# Fitting a nanobody to a helix-and-loop surface

A surface that mixes exposed aliphatic side chains with amides, charges and loop backbone poses an awkward chemical problem: a binder must cover the greasy parts without stranding polar groups away from water. The surface here belonged to an HTH cro/C1-type domain-containing protein from Bacillota, and the binder was a nanobody.

Target sequence: MSTHPFRIIKPEAGGVGLKTRKLELGTKNLVGARVTQARLARGMKQIELLAQLQLSGVDLSVPALSLLEGQKRPVTDKELCALADALHVSVDWLLGR

Starting nanobody: QVQLQESGGGLVQPGGSLRLSCAASGDIPDNAIVGWYRQAPGHQRELVAVKFRSGSTLYTESVKGRFTISRDNARKMVYLQMNSLKPEDTAVYYCNAMSRRGGSISGPKYDYWGQGTQVTVSS

In silico complex, binder last:
Amino acid sequence: MSTHPFRIIKPEAGGVGLKTRKLELGTKNLVGARVTQARLARGMKQIELLAQLQLSGVDLSVPALSLLEGQKRPVTDKELCALADALHVSVDWLLGR
Amino acid sequence: QVQLQESGGGLVQPGGSLRLSCAASGDIPDNAIVGWYRQAPGHQRELVAVKFRSGSTLYTESVKGRFTISRDNARKMVYLQMNSLKPEDTAVYYCNAMSRRGGSISGPKYDYWGQGTQVTVSS
């Protein structure tokens, strides 16, 4: 983060991978696929994202982040804000707005 | 201002062990996230191990079971025990400490790095 410019991450209409798994299979959050997209666009492993979330007081395990990205668990407002900060995207972008 | 200084690198044969040490000058918050990164020639710096505020640890897959991060708050030291070393572990290893003051998501982040110590594993 500190030494390189980030790129603007645009909403991905029709995204890849996770959109075919059907949000109706749990519909536990609205943001997981976009979290994965933004993380991969930055070349981040999940453990790197977890470290950044800890700076914002969000303590997730690796399995919990995997469930979140798979939209198989709810996301709290605190988690949503920390994710947006860590991934350098807006909350609206994560929500698909 | 906090400064980090690594030591303990060197040349080692495959299968050998090294213990890297990282000394901090100044006060690093006890709840700081500490970690070790490495950079091989021609590669981006990558996370190797991180120790969270809770005390839990995560490792990149290629070092799991071989490397152990630890921290001694009284001595202001962070360690990386590296066992069963492989030529692929050859890199400059950097100590890192990250903290956020004020307890707010919008509060300033601090990101401290050492100068690095070379680890060379030659067959």

Nothing was measured in a laboratory; every structure and outcome was computed. Numbering runs sequentially along each chain, with no antibody scheme, and all replacements were in the binder.

## S54T + S56R

The first mutant replaced two CDR2 serines, whose contacts were unknown because the starting nanobody could not be placed reliably. The pair was computed to be favorable and became the working design. Binder R56 formed a salt bridge with target D59 and hydrogen-bonded to the backbone of target L60, while T54 only grazed target Q54 and D59. The charge pairing plausibly anchored the loop, though neither replacement was tested alone.

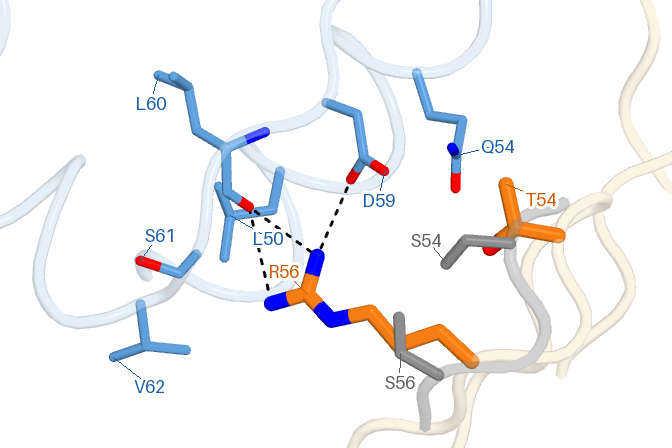
S56R and S54T near target Q54, D59 and L60, with old side chains gray, new ones orange and target residues blue. Throughout, dashed lines are the polar contacts of just the one model drawn; the text counts only contacts that most of the models share.

## R53Q + K109T

Binder R53, in CDR2, had rested against target Q54 and hydrogen-bonded to its backbone; K109, in CDR3, had formed a salt bridge with target D85. Replacing both was predicted to diminish binding sharply, and the mutant was dropped. No dependable pose remained, so either lost interaction could have been responsible.

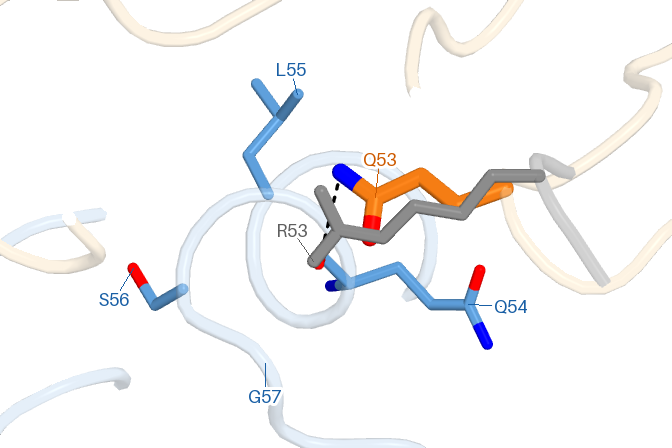
R53Q beside target Q54, L55, S56 and G57.

## I33L + F52V + T54S

In CDR1, I33 had touched target Q54 and L55. In CDR2, F52 had covered target L50, A51 and Q54, and T54 had made only glancing contact. Together the replacements were predicted to boost binding, and all were kept.

Binder L33 now also reached target A51, V52 retained only target Q54, and S54 had no stable partner. Binder R56 gained hydrogen bonds to target Q54 and D59, while K109 lost its salt bridge. Less bulk at position 52 may have let CDR2 settle closer, but the credit could not be divided.

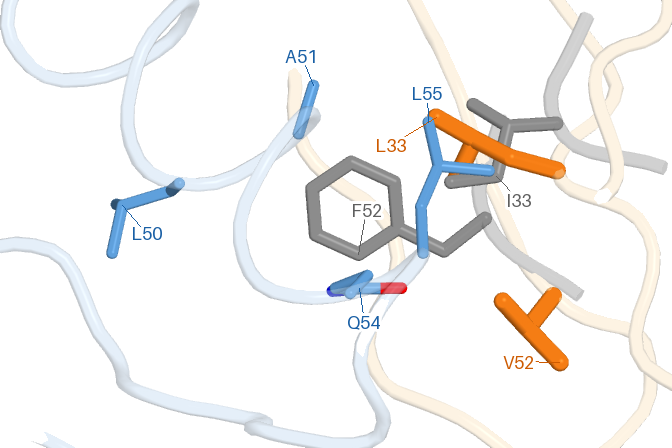
I33L and F52V with target L50, A51, Q54 and L55.

## L33Y + I105T

Binder L33 had spanned target A51, Q54 and L55, while I105 in CDR3 had leaned on target C81 and made a backbone hydrogen bond to target S56. This mutant was computed to be unfavorable and was set aside. The pose shifted: Y33 kept only target A51, T105 merely lay against target S56, and binder R56 lost its recently gained hydrogen bonds. Either tyrosine's bulk or threonine's smaller nonpolar surface could have been the cause.

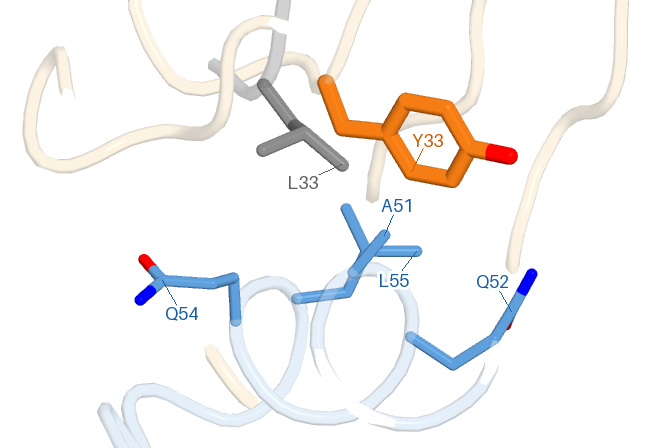
L33Y among target A51, Q52, Q54 and L55.

## L33P

The same leucine over target A51, Q54 and L55 was next replaced alone. Proline was predicted to diminish binding, so leucine stayed. P33 touched only target Q54, and binder R56 again lost hydrogen bonds, despite new contacts from its neighbors. Proline probably lacked the reach to cover the helix, and may also have constrained CDR1.

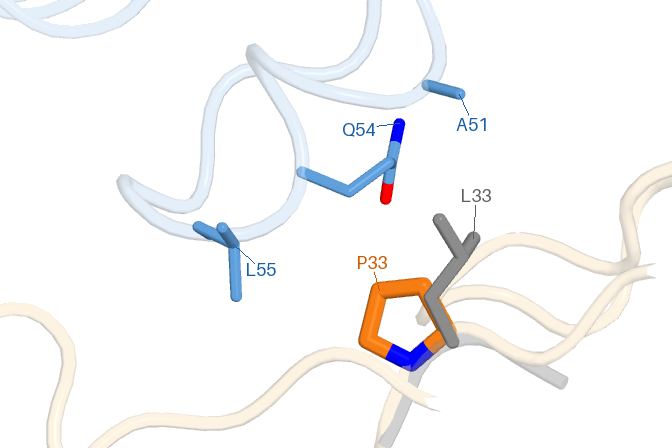
L33P facing target A51, Q54 and L55.

## R56E + Y59D

Binder R56 had lain along target D59, L60 and S61, salt-bridged to the aspartate, whereas binder Y59 had just brushed target I47. The two acidic replacements were computed to be strongly unfavorable and were discarded. The nanobody could no longer be placed with confidence. Repulsion between E56 and target D59 was the likeliest reason, although Y59D may have contributed.

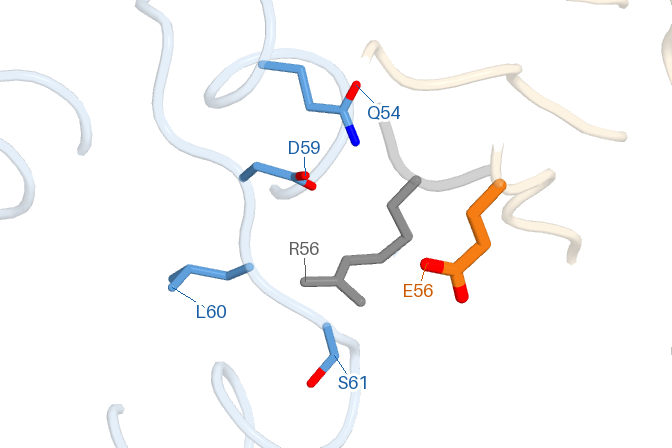
R56E, overlaid on the working design's pose, near target Q54, D59, L60 and S61.

## L58Y + S104L

L58 in CDR2 had sat on a nonpolar patch of target I47, L50 and A51, and S104 in CDR3 had skimmed target L55, S56 and G57. Predicted binding diminished, leaving the working design unchanged. Y58 exchanged target A51 for V62 and a hydrogen bond to the target L60 backbone, while L104 found no lasting contact. Binder R56 lost hydrogen bonds to target Q54 and D59, suggesting that the larger ring disturbed CDR2.

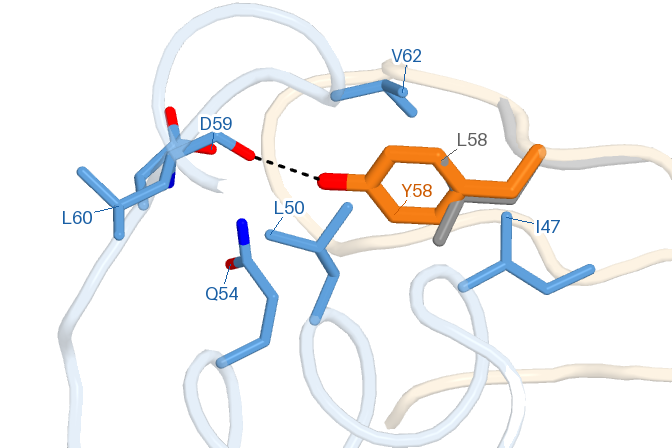
L58Y near target I47, L50, L60 and V62, with the earlier binder overlaid on the mutant's pose.

## S54T + M98Q

Binder S54 had lacked a steady partner, and M98 in CDR3 had rested on target L55. This pair was computed to be favorable and was carried forward. Q98 preserved that packing and added a hydrogen bond to target Q52, whereas T54 scarcely reached target D59. Glutamine seemed the likelier contributor, since its methylenes and amide suited neighboring nonpolar and polar groups, but no mutant isolated it.

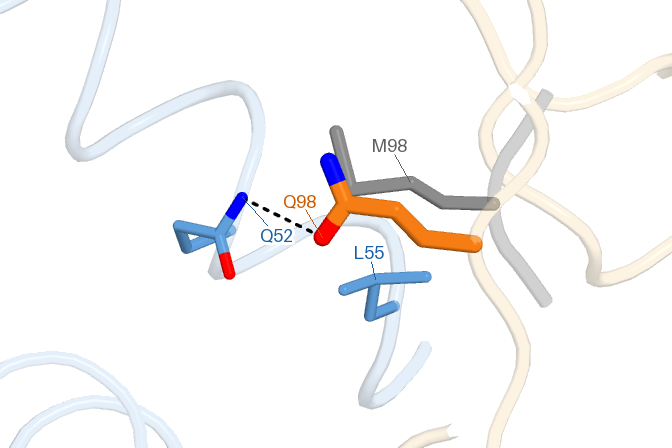
M98Q beside target Q52 and L55.

## A32S + V52L

A32 in CDR1 had made no consistent contact; binder V52 had engaged target Q54 through packing and a backbone hydrogen bond. The replacements were predicted to diminish binding and were not retained. S32 remained unengaged, and L52 reached target A51 as well as Q54. Binder R53 gained hydrogen bonds to target Q54 as R56 lost some to target Q54 and D59, perhaps a poor exchange.

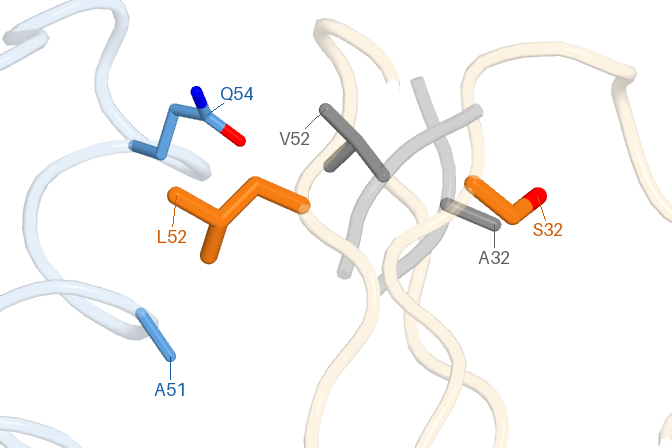
V52L and A32S with target A51 and Q54, the earlier binder overlaid on the mutant's pose.

## V52H

Binder V52, still against target Q54, was then changed by itself. Histidine was predicted to boost binding and entered the working design. It touched target Q54 without valine's backbone hydrogen bond. Binder R100 gained contact with target L55, while R56 lost hydrogen bonds to the target backbone at D59 and L60. These mixed changes did not readily explain the gain.

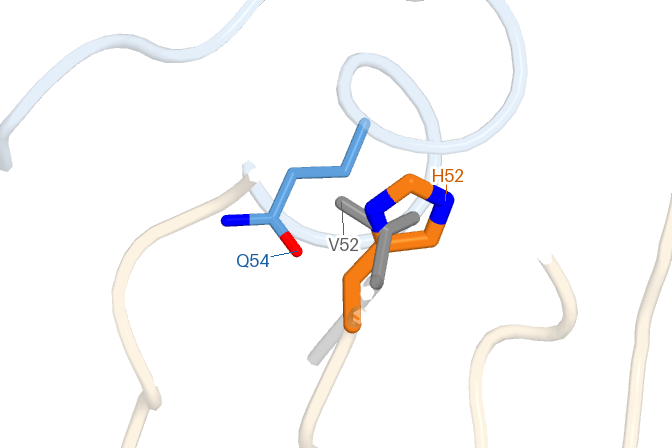
V52H next to target Q54.

## L33I + S99Y

At this stage binder L33 lay against target A51 and L55, and S99 in CDR3 grazed target L55. The combination was computed to be unfavorable and was dropped. I33 touched target Q54 and L55 but missed A51, Y99 stayed peripheral, and binder H52 lost its packing against target Q54. Isoleucine's branching near the backbone may have fitted this helix less well.

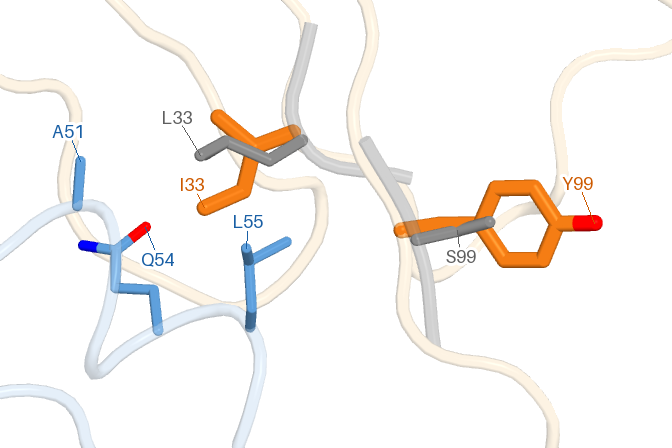
L33I and S99Y around target A51, Q54 and L55.

## G55L + S99Y

Binder G55, in CDR2, had barely reached target Q54 and D59, and S99 had been similarly marginal at target L55. Predicted binding rose, and both replacements were kept. The new leucine lay across target Q54, G57 and D59, while Y99 remained peripheral and H52 again lost its packing. Since S99Y had also appeared in the preceding unfavorable mutant, filling the space beside the target loop was the more plausible benefit.

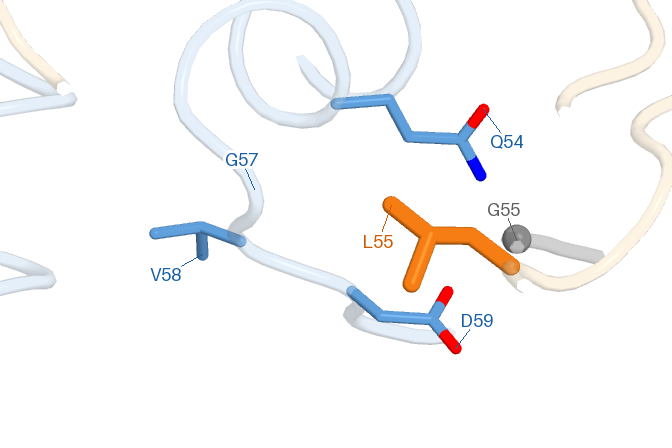
G55L alongside target Q54, G57, V58 and D59.

## R56N + L58I

Binder R56 had held its salt bridge while lying along target D59, L60 and S61, and L58 had covered target I47, L50 and A51. This mutant was computed to be roughly neutral, so the working design stood. N56 kept the backbone hydrogen bonds to target Q54 and D59 and replaced the salt bridge with a hydrogen bond. I58 covered the same patch plus target Q54. A neutral donor could apparently stand in for arginine here.

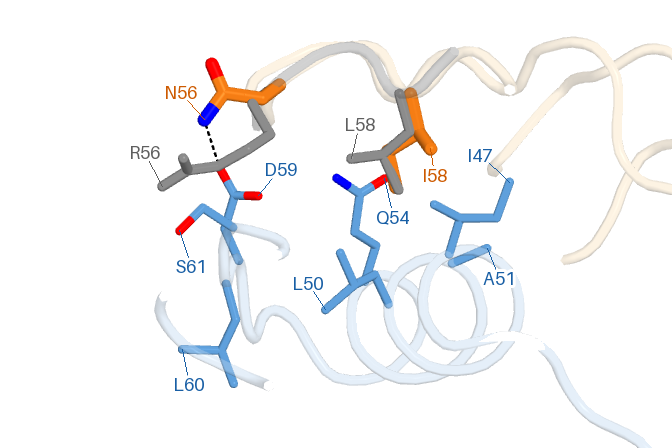
R56N and L58I with target I47, L50, A51, Q54 and D59.

## R56N + S104R

The arginine paired with target D59 was replaced again, now alongside binder S104, which had brushed target L55 and S56. Predicted binding hardly moved, and neither replacement was adopted. N56 again hydrogen-bonded to target D59, and R104 stayed at the margin. This strengthened the inference that position 56 did not require a positive charge in this background.

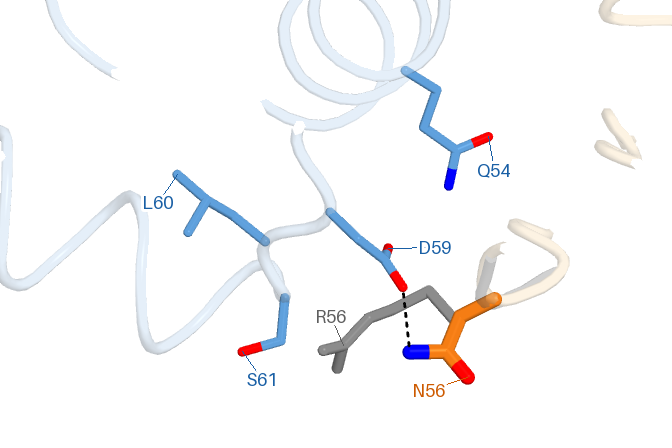
R56N near target Q54, D59, L60 and S61.

## L55G + I105P

Binder L55 had covered target Q54, G57 and D59; I105 had touched target S56 and C81, with a backbone hydrogen bond to the serine. The mutant was computed to be unfavorable, and both old residues stayed. G55 and P105 made only glancing contacts, and binder R100 left target L55, although H52 regained target Q54. Glycine's missing side chain and proline's missing backbone NH were both plausible causes.

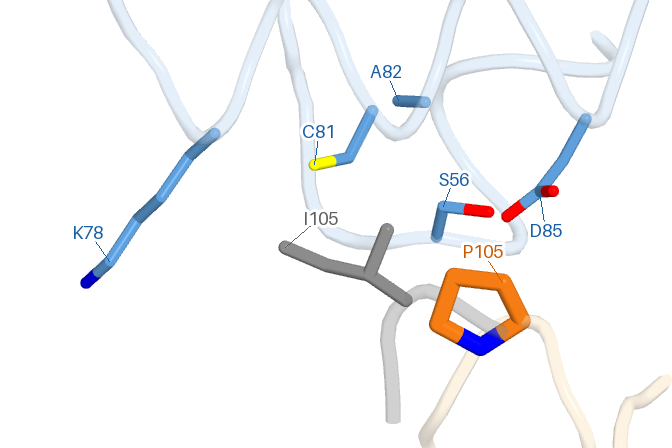
I105P near target S56, C81 and D85.

## R56Y + Y59Q

Binder R56 had paired with target D59 while following the target loop through S61, and Y59 had skimmed target I47. These replacements were predicted to diminish binding and were not kept. Y56 preserved the packing and backbone hydrogen bonds, and Q59 remained marginal. Unlike arginine or asparagine, tyrosine made no polar side-chain contact with target D59, which may explain the loss, though Y59Q could not be excluded.

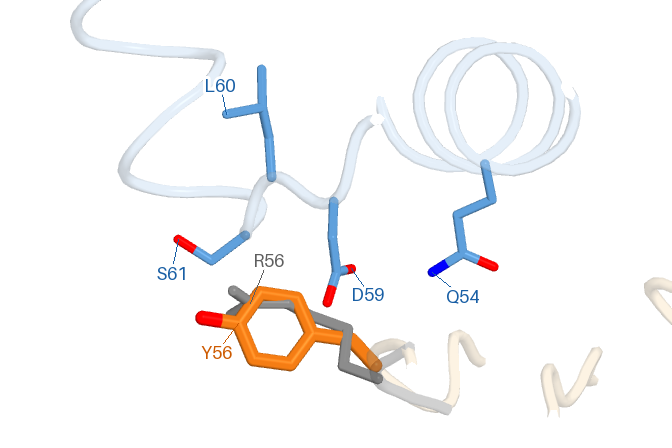
R56Y beside target Q54, D59, L60 and S61.

## The final design

The best design came from the G55L + S99Y mutant and differed from the start by I33L + F52H + S54T + G55L + S56R + M98Q + S99Y. It was predicted to bind far better than the start, with a confidently modelled interface.

Final sequence: QVQLQESGGGLVQPGGSLRLSCAASGDIPDNALVGWYRQAPGHQRELVAVKHRTLRTLYTESVKGRFTISRDNARKMVYLQMNSLKPEDTAVYYCNAQYRRGGSISGPKYDYWGQGTQVTVSS

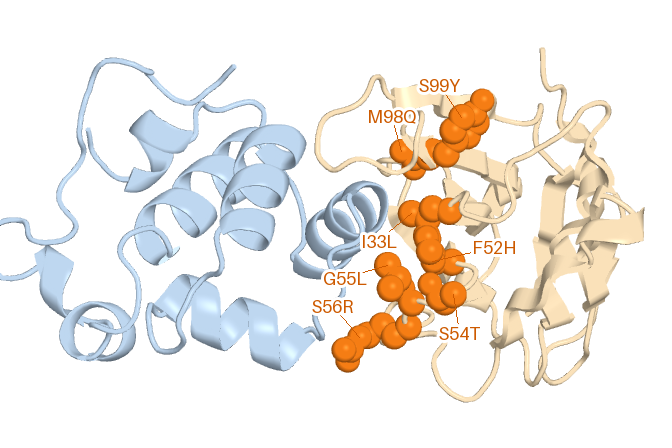
The whole final complex, with the target pale blue, the binder pale orange and side chains that differ from the start as orange spheres.

## What this target wants

The predictions favored aliphatic side chains over the target helices: binder L33 on target A51, Q54 and L55, binder L58 (or possibly isoleucine) on target I47, L50 and A51, and binder I105 on target S56 and C81. Along the target loop, they favored leucine at binder position 55 and, at 56, an arginine or asparagine able to engage target D59.

Long polar side chains suited the mixed patch, where binder Q98 and K109 hydrogen-bonded to target Q52 and, with R100, lay against target L55. In the framework, E46 paired with target K45 and L47 touched target I47 and E48, though neither was varied. Histidine was preferred to valine at binder position 52 for unclear reasons.

The predictions disfavored proline at binder position 33. On the weaker evidence of paired replacements, they also argued against acidic residues at binder 56 and 59, tyrosine at 33, 56 or 58, threonine or proline at 105, and removing R53 and K109 together.